Scientist: The target is the sulfur carrier protein ThiS from Pseudomonadota: MRNTAETAAGHIRVNGEERPVDGPLTVADLVAALDMTQRRIAVEINGRIVARSGFAHSVIVPGDRVEIVVAVGGG

The starting binder is a nanobody, numbered sequentially rather than by an antibody scheme: EVQLVESGGGLVQAGESLRLSCAASGSISGLISMGWYRQPPGKQREGVAAISVGGLTKYAESVKGRFAISKANAKNTVYLQMNSLRPEDTAVYYCKVRTLSRSYWGQGTQVTVSS

Folding the sequences together gives this model.
Amino acid sequence: MRNTAETAAGHIRVNGEERPVDGPLTVADLVAALDMTQRRIAVEINGRIVARSGFAHSVIVPGDRVEIVVAVGGG
Amino acid sequence: EVQLVESGGGLVQAGESLRLSCAASGSISGLISMGWYRQPPGKQREGVAAISVGGLTKYAESVKGRFAISKANAKNTVYLQMNSLRPEDTAVYYCKVRTLSRSYWGQGTQVTVSS
Repeated sequence: MRNTAETAAGHIRVNGEERPVDGPLTVADLVAALDMTQRRIAVEINGRIVARSGFAHSVIVPGDRVEIVVAVGGG
Repeated sequence: EVQLVESGGGLVQAGESLRLSCAASGSISGLISMGWYRQPPGKQREGVAAISVGGLTKYAESVKGRFAISKANAKNTVYLQMNSLRPEDTAVYYCKVRTLSRSYWGQGTQVTVSS
């Protein structure tokens, strides 16, 4: 049985991995903390795409599910 | 590892101001936010204010409009300007740094506000 209230109150999921959240966080902050600022990436929050122009204004809150996908070349 | 050095605490009269500072030294990987917590006498530690690397702020309701958090990213330093201080703001104030993997805490600085 999962403790949904505990997860929603103090954690986010990033690419399936739970991470604690106890302060303010934007998509830009997360991407920079992961050292991905210069990478070609696609970001979704709860299934909705976040354009790079919106990274700095897209707030991540407890309970959010964030997917970050790195673009790779053909091959 | 990361070391946090707080300064600026002290004894003041109600209505006066104080400015706290916290410098983080050492190599910080994955920095997300910096902020302040406080522990009033006989109470649990509570959040006061925090600011993300990109500048997003969050404040406790009890301090909104009186306290202002700011940062100097090049110095890994966070500041808390505390205006219109009240006796109930009396507490040990702790600096906190949040990274992707863990939190770091300062040793605390005493703020005492007399009536």

How does it sit?

Colleague: All structures and binding changes here are computed by a model that judges each variant's interface, not measured. The binder's CDR2 covers target P24 and hydrogen-bonds to target D29 through S52 and the G54 backbone. In CDR3, K96 and R98 form salt bridges with target D22, while L100 rests against target R19, A33 and L34. Framework Y37 hydrogen-bonds to the backbone of target D22.

Scientist: With V53->R + T57->F, is predicted binding tightened or loosened?

Colleague: Greatly loosened, by the look of it. In CDR2, V53 only grazes target D29, and T57 target P24, yet the mutant cannot be placed with confidence. Two bulkier side chains may crowd the loop, though neither can be blamed alone.

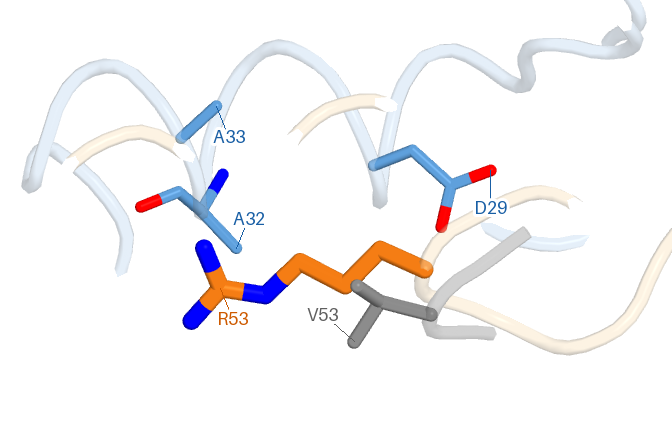
V53->R near target D29, A32 and A33, with the old side chain gray, the new one orange and target residues blue. Throughout, dashed lines are the polar contacts of just the one model drawn; some don't hold up in repeat predictions, and the text doesn't count them.

Scientist: Would L56->P likely compromise the binder's hold?

Colleague: Yes, severely, in the prediction. L56 in CDR2 lies against target P24, T26 and V59, and with proline no reliable arrangement emerges. Proline lacks leucine's reach and constrains the backbone, and either could matter.

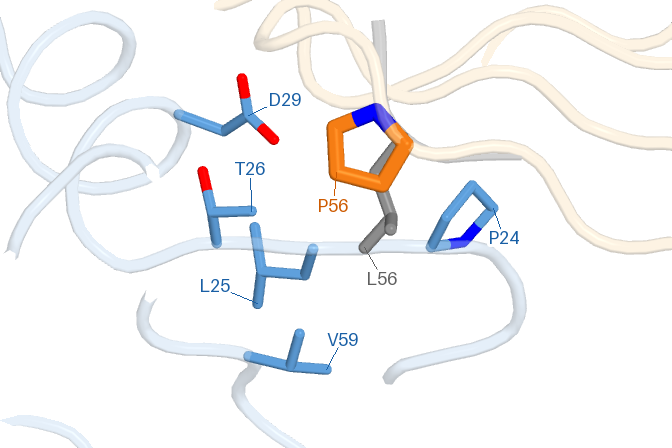
L56->P overlaid on the earlier pose, with target P24, T26 and V59.

Scientist: True or false: relative to the running best, L100->G would favor binding.

Colleague: False; it is predicted to disfavor binding strongly. Glycine removes the CDR3 side chain that meets target R19, A33 and L34, and the binder's placement becomes uncertain. Lost hydrophobic contact and a floppier loop are both plausible causes.

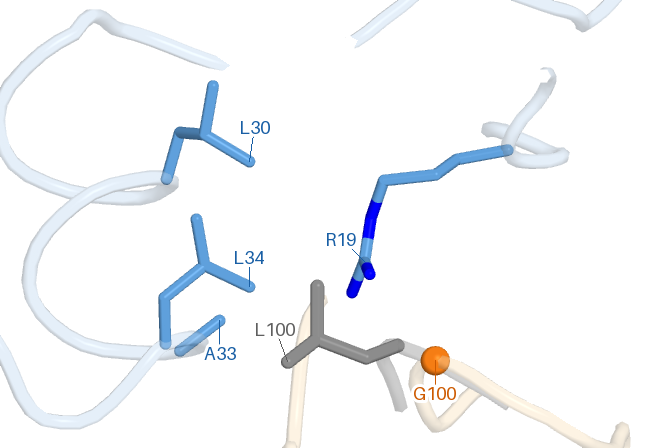
L100->G beside target R19, A33 and L34.

Scientist: Is binding better after R98->S, or not?

Colleague: Not. It's predicted to be worse. Binder R98 leans on target P20 and pairs with target D22. Serine still hydrogen-bonds to that aspartate, and binder K96 gains contact with it, but this apparently cannot replace arginine's charge and reach.

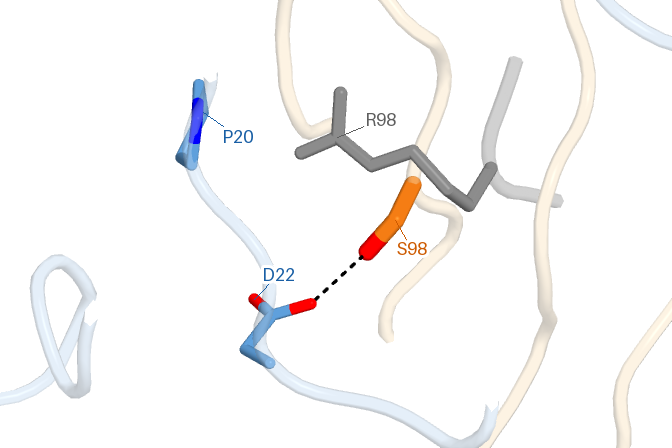
R98->S beside target P20 and D22.

Scientist: Is the L56->H mutant predicted to be the better binder?

Colleague: No, predicted far worse. Leucine's fit against target P24, T26 and V59 gives way to no dependable pose. Since histidine and proline both fare badly, this largely nonpolar patch seems to prefer leucine's shape and greasiness.

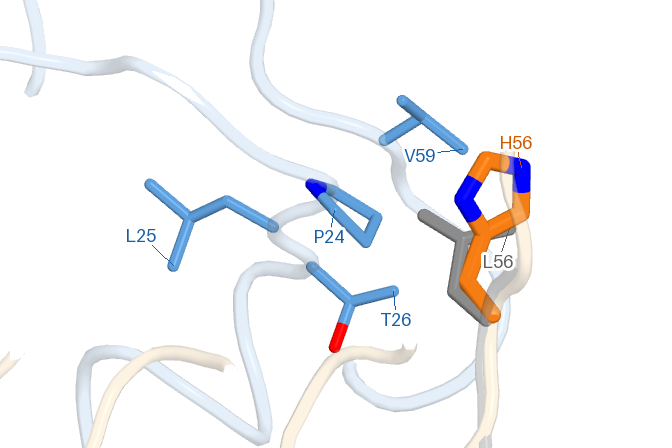
L56->H overlaid on the earlier pose, with target P24, L25, T26 and V59.

Scientist: If the running best acquires R98->Q, which direction would binding move?

Colleague: Downward, the model suggests. Glutamine loses the salt bridge and only brushes target P20 and D22, although binder Y37 gains a hydrogen bond to that aspartate. A neutral residue longer than serine also falls short, which points toward charge.

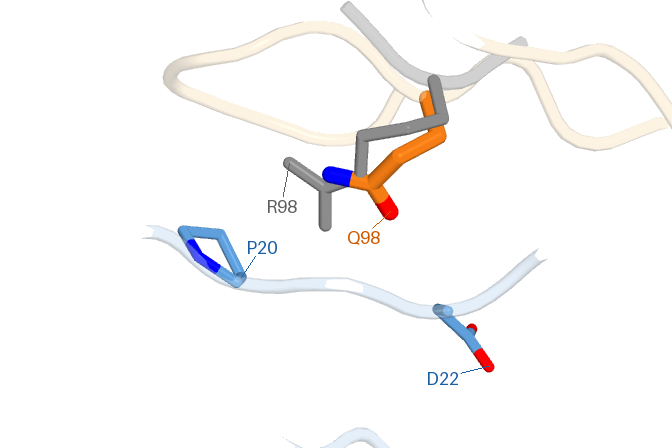
R98->Q beside target P20 and D22.

Scientist: Does L31->D + T57->I tighten or loosen binding?

Colleague: It's predicted to loosen it sharply. L31 in CDR1 hardly reaches target A33, and binder T57 hardly reaches target P24, but the mutant has no convincing placement. Such faint contacts don't explain the drop, and the two mutations can't be separated.

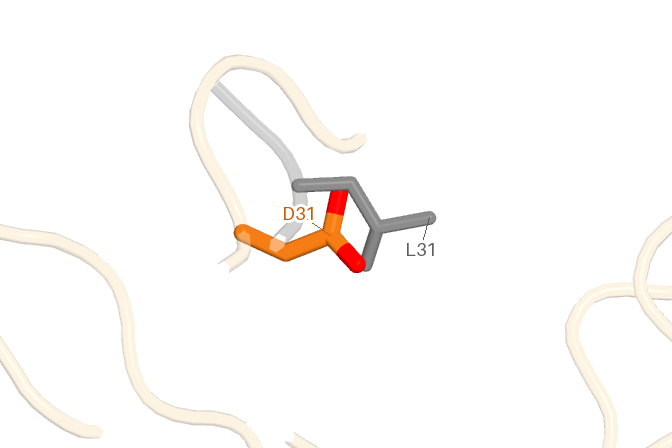
L31->D, with no target residue close enough to be drawn.

Scientist: Is I32->L likely to compromise the hold on the target?

Colleague: Unlikely; the hold is expected to tighten. In CDR1, I32 merely skims target P24, L25 and A33, whereas leucine settles against the latter two. The side chains are equal in size, so moving the branch outward probably improves the fit. This mutant becomes the running best.

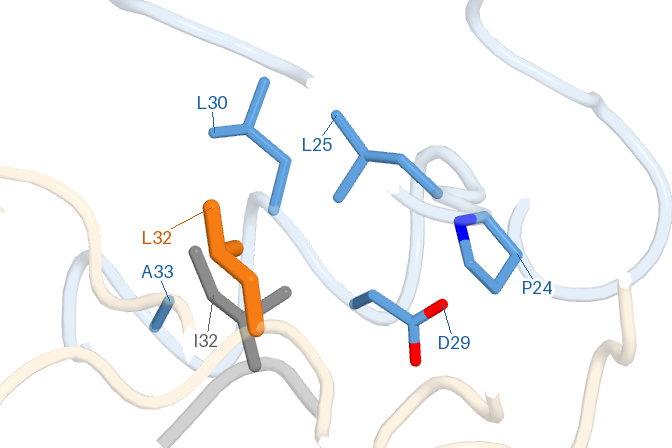
I32->L among target P24, L25 and A33.

Scientist: True or false: adding V53->N + L100->E would favor binding.

Colleague: False; modelled binding weakens. Binder position 53 stays at the fringe of target D29. Glutamate at binder position 100 forms a salt bridge with target R19 but gives up leucine's packing, including that on target A33 and L34. That looks like a poor trade, though the asparagine may contribute.

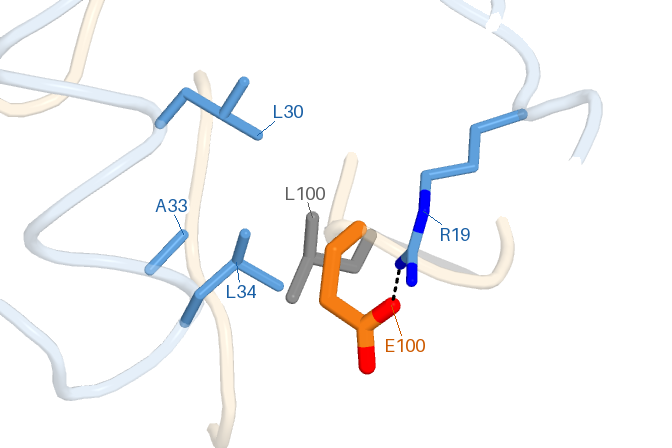
L100->E beside target R19, A33 and L34.

Scientist: Is binding better after L32->W?

Colleague: No, it's predicted to be much worse. Binder L32 fits against target L25 and A33, while tryptophan leaves the complex without a trustworthy pose. Its double ring is probably too large for the space.

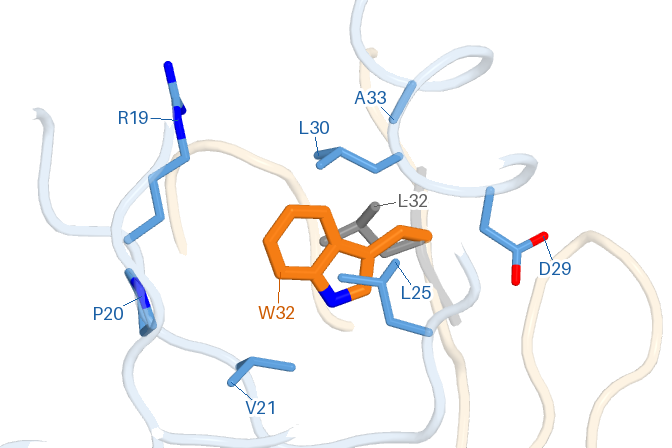
L32->W among target V21, L25, L30 and A33.

Scientist: Is A50->M + K58->A predicted to give the better binder?

Colleague: Yes, predicted better. Both CDR2 residues start against target P24. The pose shifts, with methionine reaching target D22 and G23, and alanine meeting target T7 and P24. Binder Y37, K96 and R98 all gain contact with target D22, while binder S52 leaves target P24. Lengthening one side chain and trimming the other may seat the binder more snugly. Both mutations carry forward, with credit to the pair.

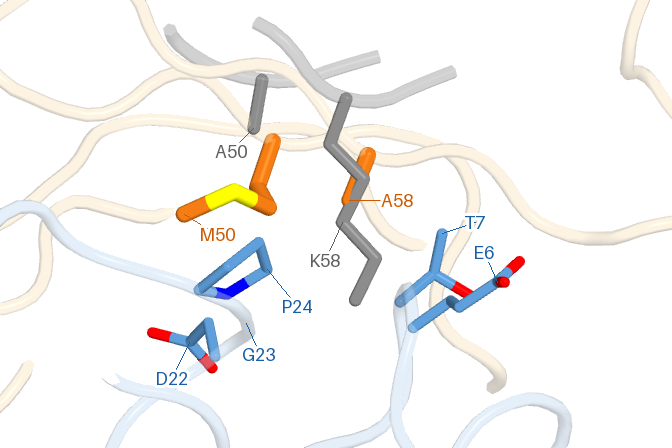
A50->M + K58->A near target T7, D22, G23 and P24.

Scientist: Suppose the running best acquires G30->I + A58->K. Which way would binding move?

Colleague: Steeply downward, in the prediction. G30 in CDR1 is marginal to target A33, and binder A58 sits against target T7 and P24. The mutant has no assured placement. Lysine may no longer fit the shifted pose, or CDR1 may need glycine's flexibility.

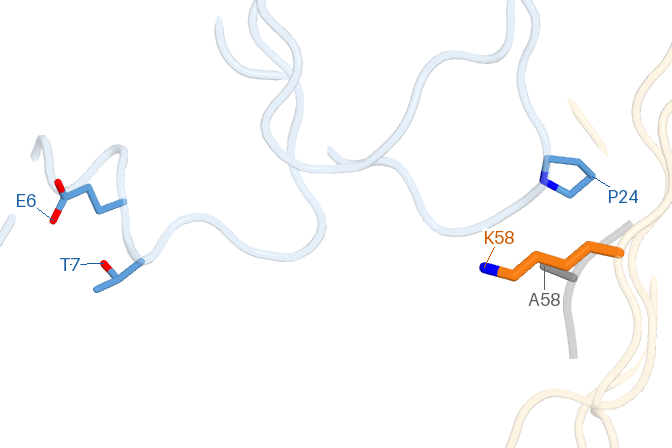
A58->K beside target E6, T7 and P24.

Scientist: With R98->S on this running best, is binding tightened or loosened?

Colleague: Loosened again, by the look of the model. Serine trades arginine's salt bridge to target D22, and its packing there and on target P20, for a hydrogen bond. Binder S33 also bonds to target D22, but neutral partners seem insufficient in this pose too.

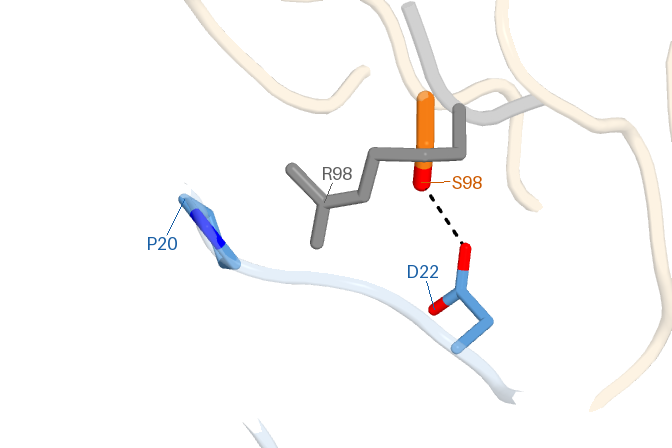
R98->S with target P20 and D22.

Scientist: Would A58->S + R98->Q likely compromise the hold?

Colleague: Yes, a weaker hold is expected. Serine keeps target P24 but loses target T7. Glutamine lies against target P20 and D22 without a salt bridge. Binder M50 gains target P24, and binder L32 loses target L25. The missing charge fits the earlier results, though it isn't isolated here.

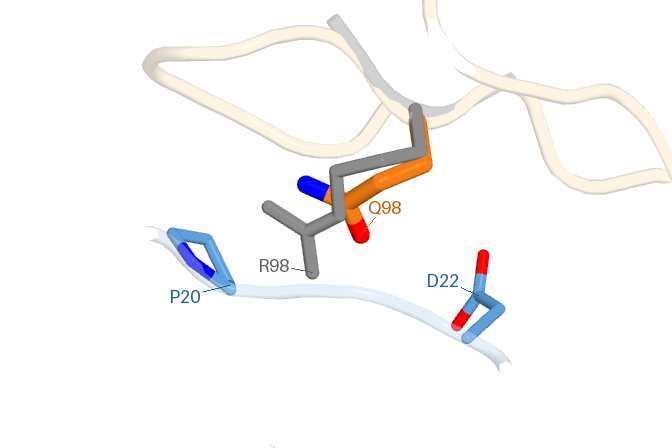
R98->Q with target P20 and D22.

Scientist: True or false: S52->R would favor binding over the running best.

Colleague: False; predicted binding suffers badly. S52 in CDR2 hydrogen-bonds to target D29. Arginine might seem a natural partner for aspartate, but no credible pose results, probably because the site has too little room.

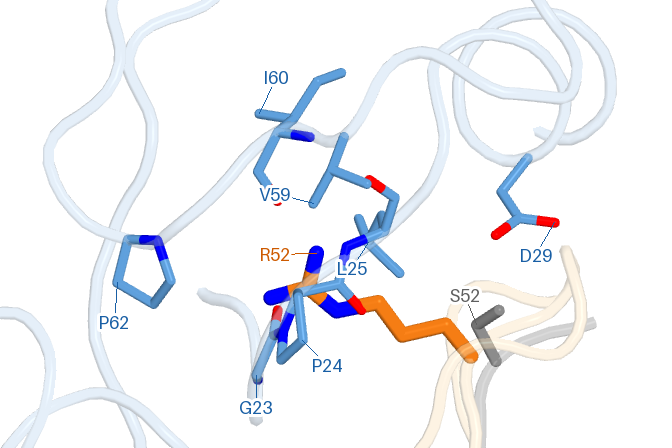
S52->R overlaid on the earlier pose, with target P24, L25 and D29.

Scientist: And after S52->T, is binding better or not?

Colleague: Better, yes, as modelled. Threonine keeps the hydrogen bond to target D29 and adds packing against target L25 and D29. Its extra methyl seems to fill a small gap, even as binder L32 loses contact with target L25, and binder L56 with target V59. The running best takes this mutation.

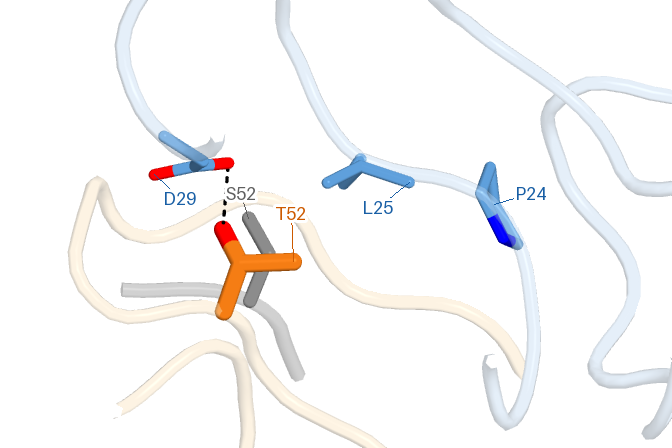
S52->T beside target P24, L25 and D29.

Scientist: Is the L31->F + L56->I mutant predicted to bind better?

Colleague: No, predicted worse. Phenylalanine only grazes target D29 and A33, and isoleucine keeps leucine's contacts with target P24, L25 and T26. Elsewhere, binder A58 loses target E6, and binder Y59 loses a backbone hydrogen bond with target T7. Those losses may outweigh the relief of separating binder E61 from the like-charged target E6. Either mutation could be responsible.

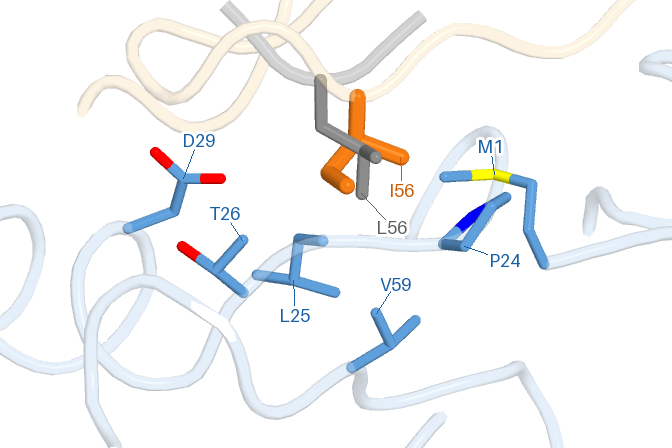
L56->I beside target P24, L25 and T26.

Scientist: Where would binding move if the running best acquired K96->T?

Colleague: Downward, according to the prediction. K96 in CDR3 lies against target D22 in a salt bridge, while threonine scarcely reaches it. Lysine's length and positive charge probably both help.

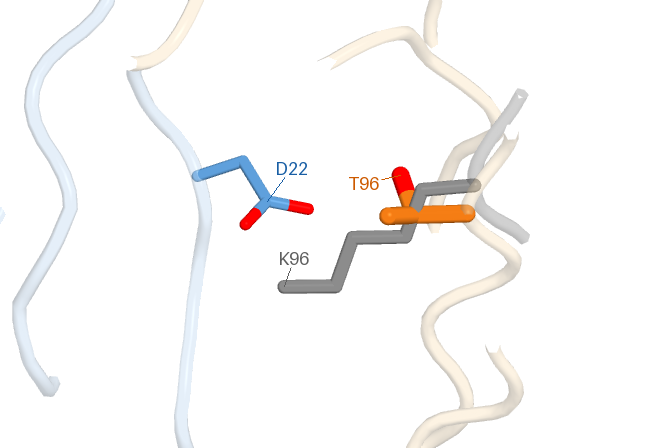
K96->T beside target D22.

Scientist: With L31->W, does binding tighten or loosen?

Colleague: It loosens, in the model. Tryptophan, like leucine, makes only glancing contact with target A33. Binder V53 even gains contact with target D29, and binder R98 with target V21, so the contacts don't account for the decline.

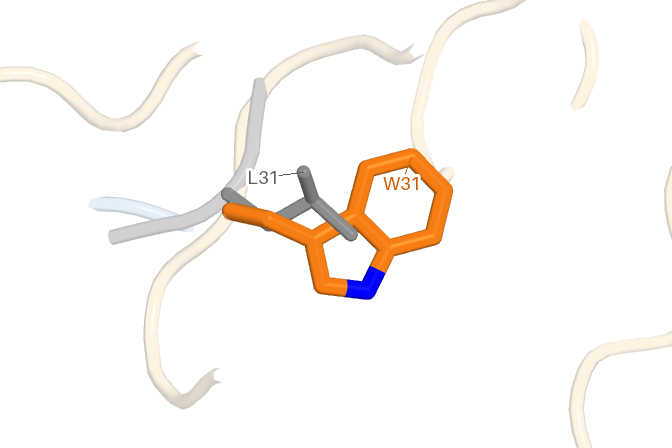
L31->W, with no target residue near enough to be drawn.

Scientist: Which design is best overall?

Colleague: The one carrying I32->L + A50->M + S52->T + K58->A. It has a confidently modelled interface and is predicted to bind far better than the start: EVQLVESGGGLVQAGESLRLSCAASGSISGLLSMGWYRQPPGKQREGVAMITVGGLTAYAESVKGRFAISKANAKNTVYLQMNSLRPEDTAVYYCKVRTLSRSYWGQGTQVTVSS

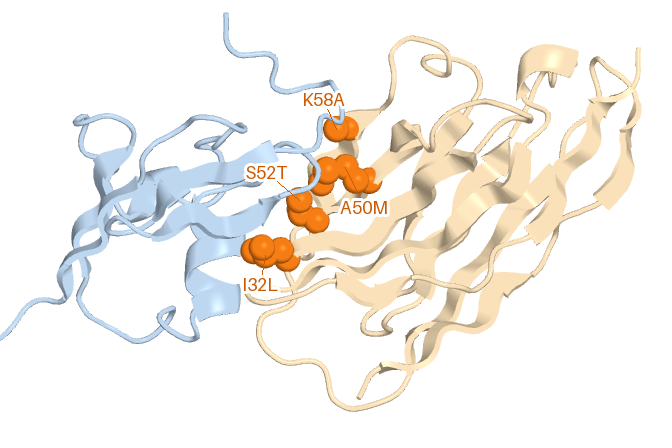
The whole final complex, with the target pale blue, the binder pale orange and side chains that differ from the start as orange spheres.

Scientist: So what does this target want from a binder?

Colleague: The predictions favor long, positive side chains around target D22, supplied by binder K96 and R98 and supported by a hydrogen bond from Y37. At target D29 they favor the compact hydroxyl-bearing T52 of CDR2, alongside the G54 backbone.

They also favor leucines on the nonpolar patches: binder L32 on target A33, binder L56 on target P24, L25 and T26, and binder L100 on target A33 and L34. Binder M50 and A58 are favored as a pair, one long and one small, in a pose where the binder's Y59 backbone bonds to target A5 and T7.

They argue against neutral residues at binder positions 96 and 98, bulk at 32 and 52, proline or histidine at 56, and stripping the side chain from 100. Even the rim deserves care, since every mutant that replaces binder L31 is predicted to bind worse, although it hardly meets the target.